# Substitutions in a minibinder against bacterial 5-hydroxyisourate hydrolase

The target is bacterial 5-hydroxyisourate hydrolase: MTGFLTTHVLDTANGAPAQGMRIELYRLDPERRLIKETVTNHDGRTDAQILPAAEFETGEYELVFHVGAWLDAQGHEAAKPRFLDQIPLRFGMSEQDHYHVPLLISPYGYSTYRGS

The starting binder is: GFEITTNFAKPDEYFIQFMPELLMHMYQEGEISVDDFDELYEEFAPPEFKKYKDAFKKLFEKFSKENEGKEFTDYEKDLNKEARKIVEKIKNQ

Co-folded model of the target and the binder:
């Protein structure tokens, strides 16, 4: 199986996809290097895989979700600094496999899981 | 195996709300089956939430059956509402 990376961002406080959220993907090898930037679509997904099969390599990665900026765009006022501003998720992809790393967010916290 | 990470400023009520939503989203995305619920709940639910397992299992089974083929966000609010009712009913016995 050829590997690739996908995500899905949900706004669980409103029961809706988180459309328009900026996401960055970094490779850690050994320096932290930005390799992809994208924005979630109307379904809270990305139109293309974040890391498609042609670009996939095993290694250590970091997704950064720009939740604070997204909340600002929604008109959600908050004291500064925000409790949730940027959510980094560091993970390893050790196999040529489909990695799905979603983010379920609310003003109070977040959840993620690794899907296979 | 699955890796689940949660981070909540208010872990009590909002965490229990997220547990049914998280597992249902995993189901909707094809990562787990209905049969995986017991194992995942026992592994990841905090001890103080274990008393809700049977009720949440019934909720999970009902929603997975009734909402087959729908987008998760079409029924997520209803799932949240029912999970809150379960917590309030059992908490206030």
């Amino acid at each position: 199986m050829t590997g690739f990376l996908t995500t899905h961002v949900l706004d669980t406080a409103n029961g809706a996809p988180a459309q328009g959220m900026r996401i960055e993907l970094y490779r850690l090898d050994p320096e932290r290097r930005l390799i992809k930037e994208t924005v979630t679509n109307h379904d809270g997904r990305t139109d293309a895989q974040i890391l498609p099969a042609a670009e996939f390599e095993t290694g250590e990665y970091e997704l950064v979700f720009h939740v604070g900026a997204w909340l600002d765009a929604q008109g959600h006022e908050a004291a500064k600094p925000r409790f949730l501003d940027q959510i980094p998720l560091r993970f390893g992809m050790s196999e040529q496999d489909h990695y799905h790393v979603p983010l379920l967010i609310s003003p109070y916290g977040y959840s993620t899981y690794r899907g296979s | 195996g699955f890796e689940i990470t949660t981070n909540f400023a208010k872990p009590d009520e909002y965490f229990i709300q997220f547990m049914p939503e998280l597992l249902m989203h995993m189901y909707q995305e094809g990562e787990i089956s209905v049969d995986d619920f017991d194992e995942l709940y026992e592994e990841f639910a905090p001890p103080e939430f274990k008393k809700y397992k049977d009720a949440f299992k019934k909720l999970f089974e009902k929603f997975s059956k009734e909402n087959e083929g729908k987008e998760f966000t079409d029924y997520e609010k209803d799932l949240n509402k029912e999970a809150r009712k379960i917590v309030e009913k059992i908490k206030n016995q």

Every structure here is generated by a model, and every effect on binding is predicted from those structures rather than measured.

## E21L and E31D

What happens when the starting binder, our first template, takes E21L in helix 1 and E31D in a loop? Computed binding goes down. In the template, E21 rests against target T12, while E31 touches target G115 and hydrogen-bonds to the S116 backbone. The candidate cannot be placed reliably on the target, so its contacts offer no explanation.

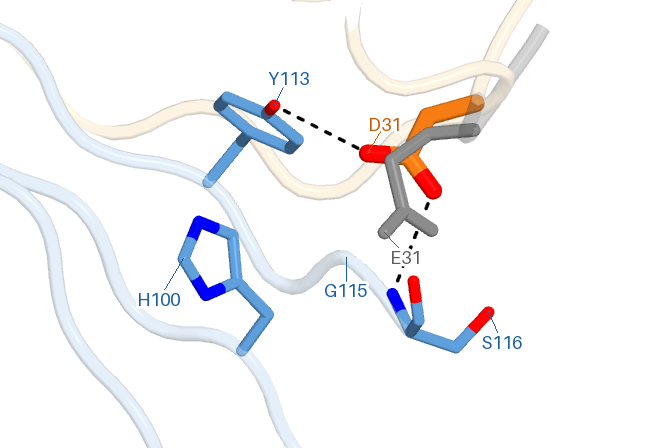
E31D near target H100, Y113, G115 and S116, with the old side chain gray, the new one orange and the target's residues blue. The close-ups each come from a single predicted structure, whose polar contacts are dashed; the text follows the consensus of the predictions, so the two can differ.

## H25L and E31S

How does the binder fare with H25L in helix 1 and E31S in the loop? The pair is predicted to destabilize the complex severely. Binder H25 hydrogen-bonds to target H8 and Y113 and nestles against L10 and P102. Leucine cannot make those bonds, a plausible cost, but E31 changes too and the new arrangement is uncertain.

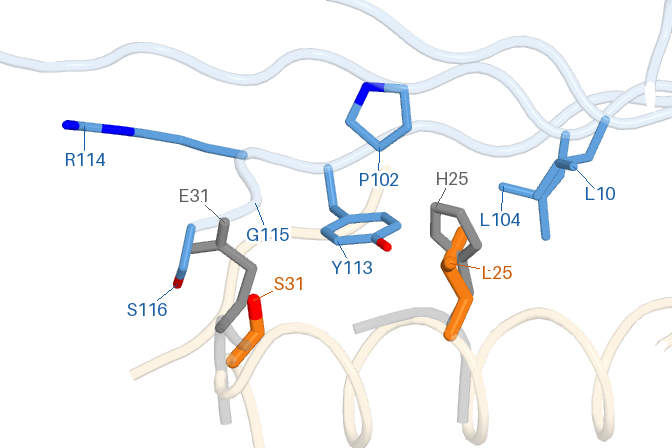
H25L and E31S with target L10, P102, Y113, G115 and S116.

## Y14D and E76M

What about Y14D in helix 1 with E76M in helix 4? This candidate outperforms the template in silico and replaces it. Where binder E76 touches only target G15, M76 reaches L10, T12, G15 and A16, a patch that seems to suit a flexible, nonpolar chain. That may outweigh Y14's lost contact with target Y108, though D14, which finds no steady partner here, could also contribute.

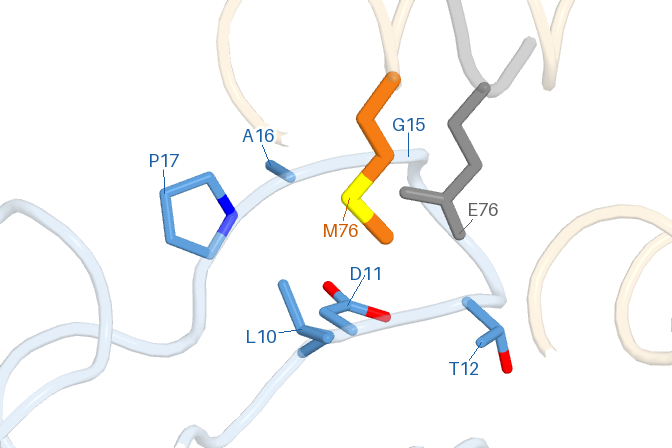
E76M with target L10, T12, G15 and A16.

## E3Y and E31L

What follows from two loop substitutions, E3Y and E31L? The predicted effect is negative. Binder Y3 keeps the backbone bond to target R114. L31 lies against target Y113 and G115 but lacks glutamate's hydrogen bond to the S116 backbone. That loss may matter, even though binder G1 now bonds to S116.

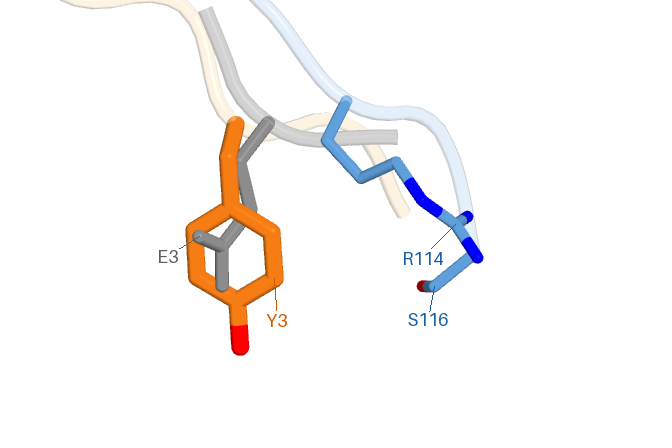
E3Y beside target R114 and S116.

## E3Y and N7H

And if E3Y is paired with N7H in strand 1? Together they are predicted to weaken binding. Both backbone bonds, to target R114 and Y110, survive. Binder H7 leans on Y110 as asparagine does, and Y3 adds contact with R114, so the contacts leave the decline unexplained.

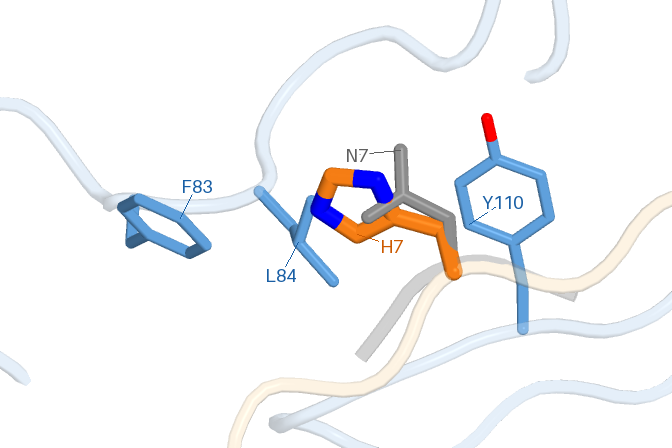
N7H near target F83, L84 and Y110.

## Q17V and F18Q

What do the neighbouring substitutions Q17V and F18Q do in helix 1? Computed binding goes up sharply, and both enter the template. Binder F18 only grazes target T12 and S111. Q18 hydrogen-bonds to both, and to the backbone of L104, G109 and S111, while fitting against T12, L104 and Y110.

An amide both donates and accepts hydrogen bonds, so it probably satisfies polar groups that a phenyl ring cannot. V17 gives up a bond to the target T12 backbone, making Q18 the likelier cause, though neither is tested alone.

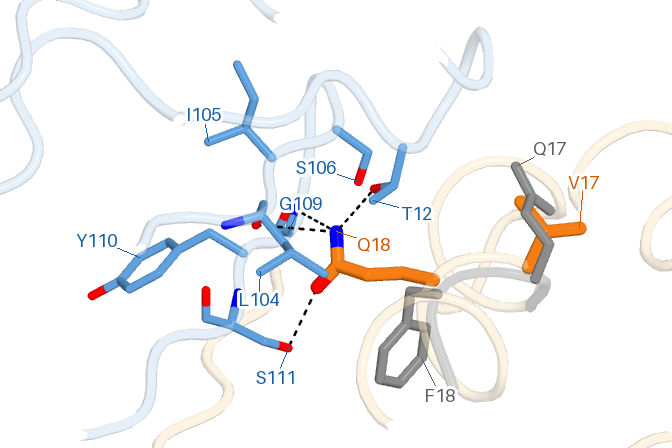
F18Q and Q17V with target T12, L104, G109, Y110 and S111.

## N7I and F8G

How does strand 1 respond to N7I and F8G? Computed binding stays about level, and the template is kept. Binder I7 retains the backbone bond and contact with target Y110. Position 8 merely brushes target F83, Y108 and G109 with or without its ring, suggesting that this stretch relies mainly on its backbone.

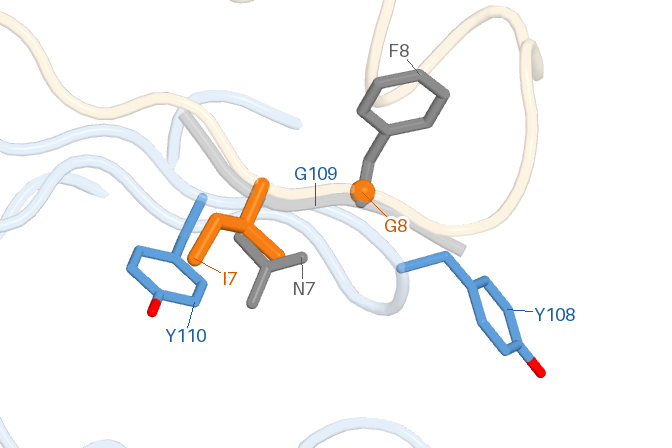
N7I and F8G along target Y108, G109 and Y110.

## T6V and N7W

Would T6V and N7W, in the same strand, shift the balance? The predicted effect is roughly neutral, so neither is retained. Valine lacks the hydroxyl through which binder T6 bonds to target S111. Meanwhile, W7 spreads from target Y110 onto F83 and L84, and binder E29 meets target H100. Gains and losses may cancel.

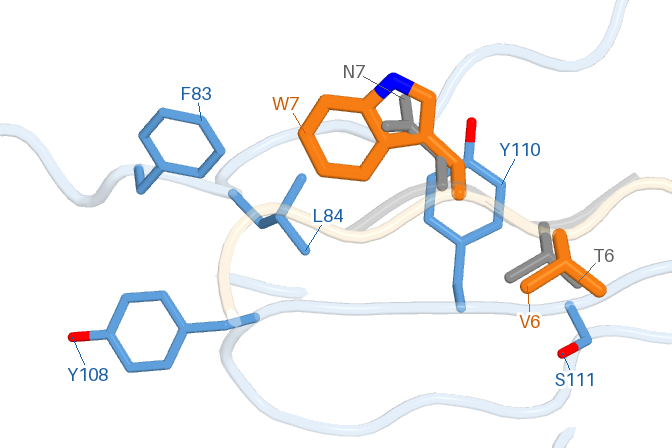
N7W and T6V with target F83, L84, Y110 and S111.

## A9F and F15S

What comes of A9F in the loop after the strand, with F15S in helix 1? They are predicted to stabilize the complex, and this candidate becomes the template. Binder A9 touches target F83, whereas F9 covers F83, L84, Y108 and Y110 and preserves the backbone bond to Y108. S15 loosens the contact with target G109.

Elsewhere, binder N7 and Q18 gain hydrogen bonds to target Y110 and S106, while T6 and Q18 lose those to S111 and the L104 backbone. Seating a ring in a largely aromatic patch plausibly helps, but the two substitutions cannot be separated.

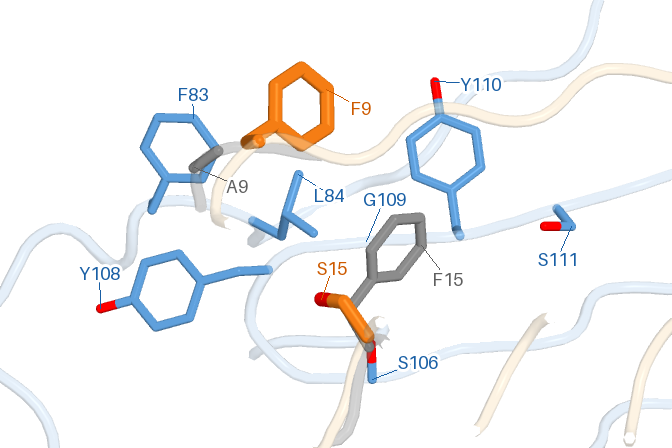
A9F and F15S with target F83, L84, Y108, G109 and Y110.

## K10R and T73I

Where do K10R in the loop and T73I in helix 4 leave us? The candidate performs much like the template in silico and is set aside. Binder R10 adds a hydrogen bond to target Y108. I73 stays against target P17 but can only touch D43, to which threonine bonds. The exchange appears about even.

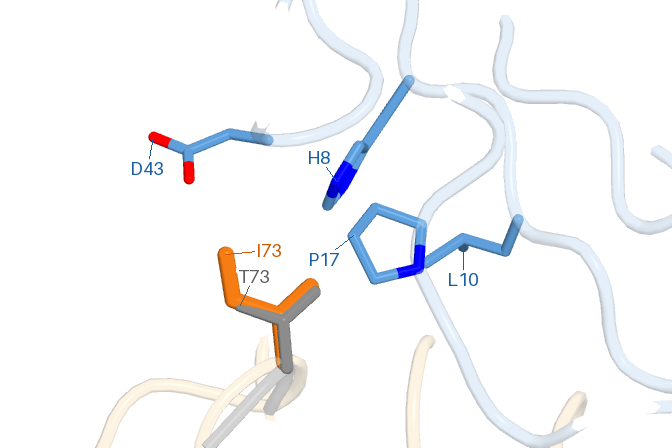
T73I near target H8, L10, P17 and D43.

## F8Y and N80K

What should we expect from F8Y in the strand and N80K in helix 4? Computed binding goes down steeply. Binder N80 hydrogen-bonds to the backbone of target T12 and A13, whereas K80 simply rests on T12. Binder Q18 also loses its bond to T12. Since position 8 makes little contact either way, the missing amide is the stronger suspect.

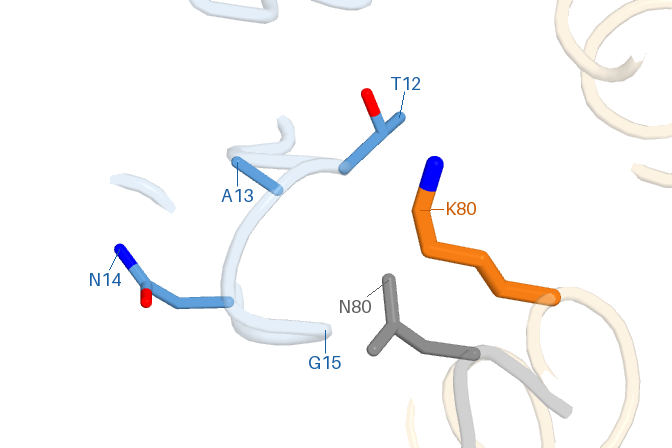
N80K beside target T12, A13, N14 and G15.

## D14W and T73P

How do helices 1 and 4 take D14W and T73P? This candidate underperforms by a wide margin in silico. Binder W14 touches target A13 and P107, just as D14 does in the current template. P73 contacts target H8 and P17 but drops the bond to D43. Proline may also distort helix 4, consistent with binder N80 losing its bond to target A13.

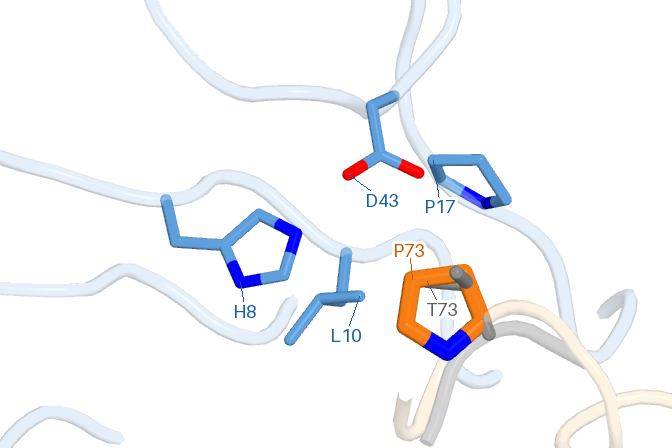
T73P with target H8, L10, P17 and D43.

## F8H and K10V

What if the strand takes F8H and the following loop K10V? The pair is predicted to weaken binding. Binder position 8 still only skims the target, and V10 keeps lysine's contact with target Y108. The cost may be indirect, since binder F9 no longer lies against target Y108 and Y110, and I4 leaves target Y113.

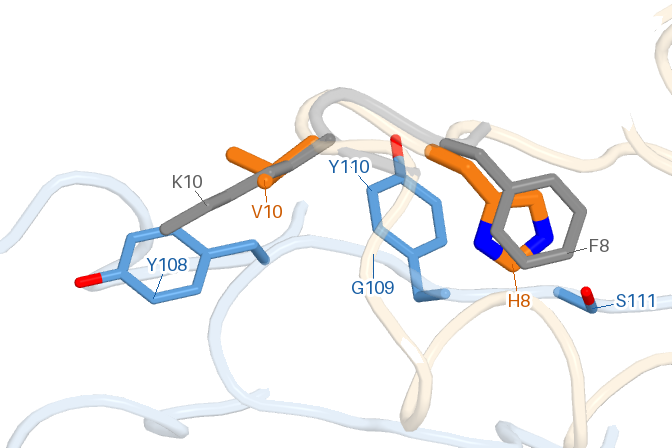
F8H and K10V along target Y108, G109, Y110 and S111.

## F8N and K10M

How do F8N and K10M do at the same positions? They too underperform the template in silico. Local contacts hardly change, with binder M10 still on target Y108. Farther away, binder I4 again leaves target Y113, and hydrogen bonds from T6 and Q18 are reshuffled. No clear cause emerges.

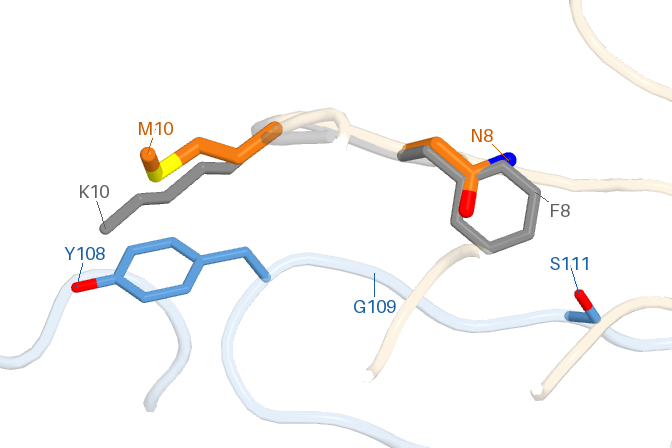
F8N and K10M near target Y108, G109 and S111.

## Q18M and E31Y

Which way do Q18M in helix 1 and E31Y in the loop move the prediction? Computed binding goes down. Binder M18 fits against target T12, L104, I105, S106, Y110 and S111 but makes none of glutamine's hydrogen bonds, suggesting that filling this site is not enough. Y31 shares the suspicion, as it reaches target H100 but abandons G115 and S116.

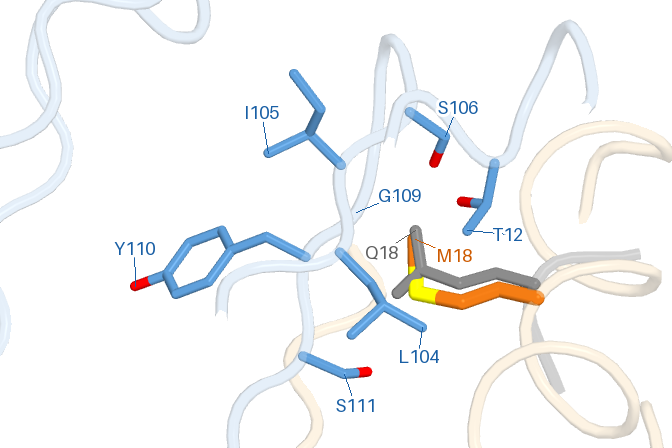
Q18M among target T12, L104, I105, S106, Y110 and S111.

## E21T and M26W

What is the result of placing E21T and M26W in helix 1? The predicted effect is strongly negative. The positions keep their respective target partners, T12 and Y113, yet binder Q18 loses contact with target L104 and Y110 and its bond to G109. Bulky tryptophan or β-branched threonine might shift the helix.

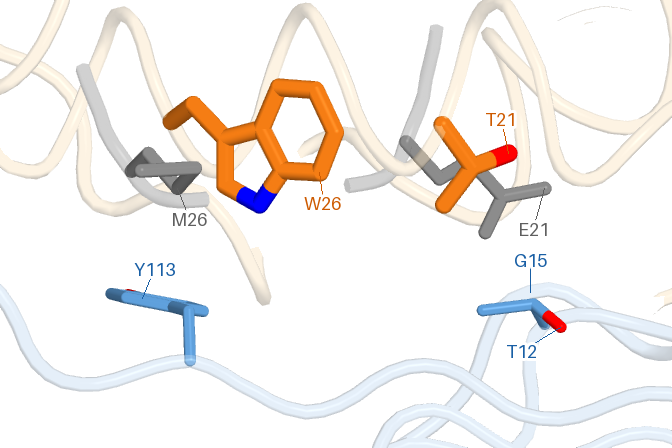
E21T and M26W with target T12, G15 and Y113.

## E31Q and T73H

How about E31Q in the loop with T73H in helix 4? These are predicted to destabilize the complex. Binder Q31 holds the bond to the target S116 backbone but slips off Y113, and H73 keeps target P17 without bonding to D43. Binder Q18 and N80 also lose bonds to target G109 and A13, so several losses may add up.

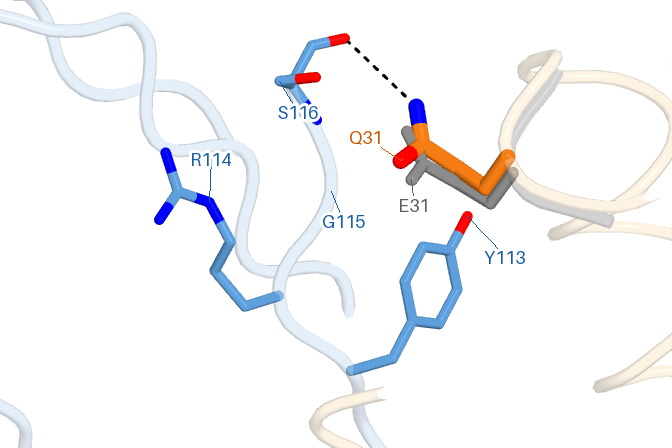
E31Q beside target Y113, R114, G115 and S116.

## E29L and N80W

What happens with E29L in helix 1 and N80W in helix 4? Computed binding is essentially unchanged, and the template stands. Binder L29 touches target Y113 and forfeits the salt bridge to R45, but binder E71 takes that bridge over. W80 loses the bond to target T12, keeps one to the A13 backbone and lies across A13, N14 and G15. Both losses seem to be compensated.

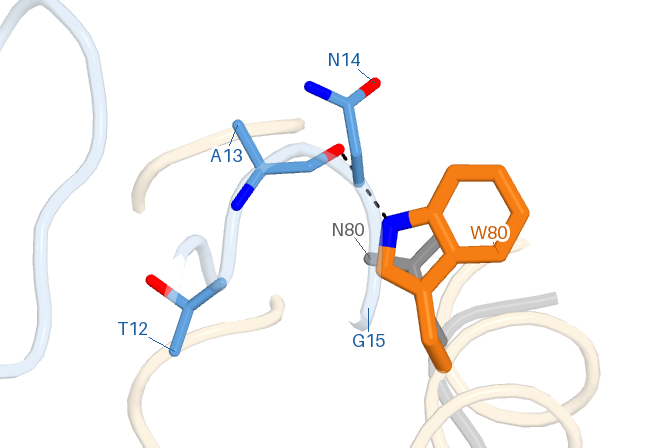
N80W against target T12, A13, N14 and G15.

## The binder with Y14D, E76M, Q17V, F18Q, A9F and F15S

The best candidate carries these six substitutions and far outperforms the starting binder in silico: GFEITTNFFKPDEDSIVQMPELLMHMYQEGEISVDDFDELYEEFAPPEFKKYKDAFKKLFEKFSKENEGKEFTDYMKDLNKEARKIVEKIKNQ

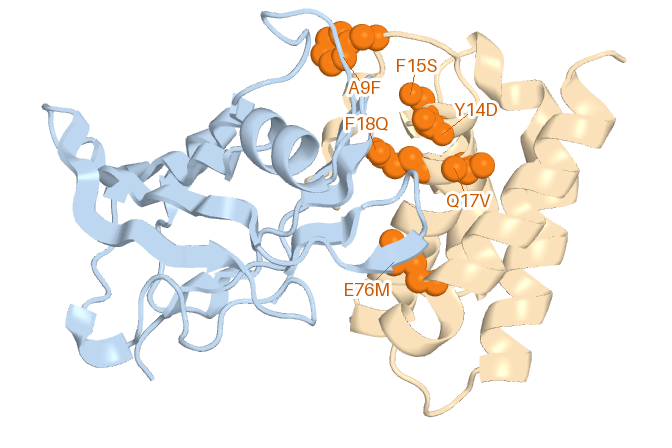
The whole final complex, with the target pale blue, the binder pale orange and side chains that differ from the start as orange spheres.

So what does this target want from a binder? The predictions favor backbone pairing from binder positions 3, 5, 7 and 9 to target R114, T112, Y110 and Y108, ending in an aromatic ring at 9 against target F83 and L84. Position 7 appears to tolerate isoleucine or tryptophan.

In helix 1, they favor glutamine at 18 to bond with target T12, S106 and S111, and histidine at 25 for target H8 and Y113. Nonpolar L22 and M26 rest on that same tyrosine, and an acidic side chain meets target R45. Glutamate looks safest at loop position 31: every candidate replacing it underperforms in silico, though always with a second substitution.

In helix 4, the predictions favor threonine at 73 for target D43, a flexible nonpolar chain at 76 for target L10 and A16, and a side chain at 80 that hydrogen-bonds to the target A13 backbone.

They argue against leucine at binder position 25, nonpolar residues at 18, proline at 73, lysine at 80, and T21 combined with W26. Because the substitutions come in pairs, each single-position preference remains an inference.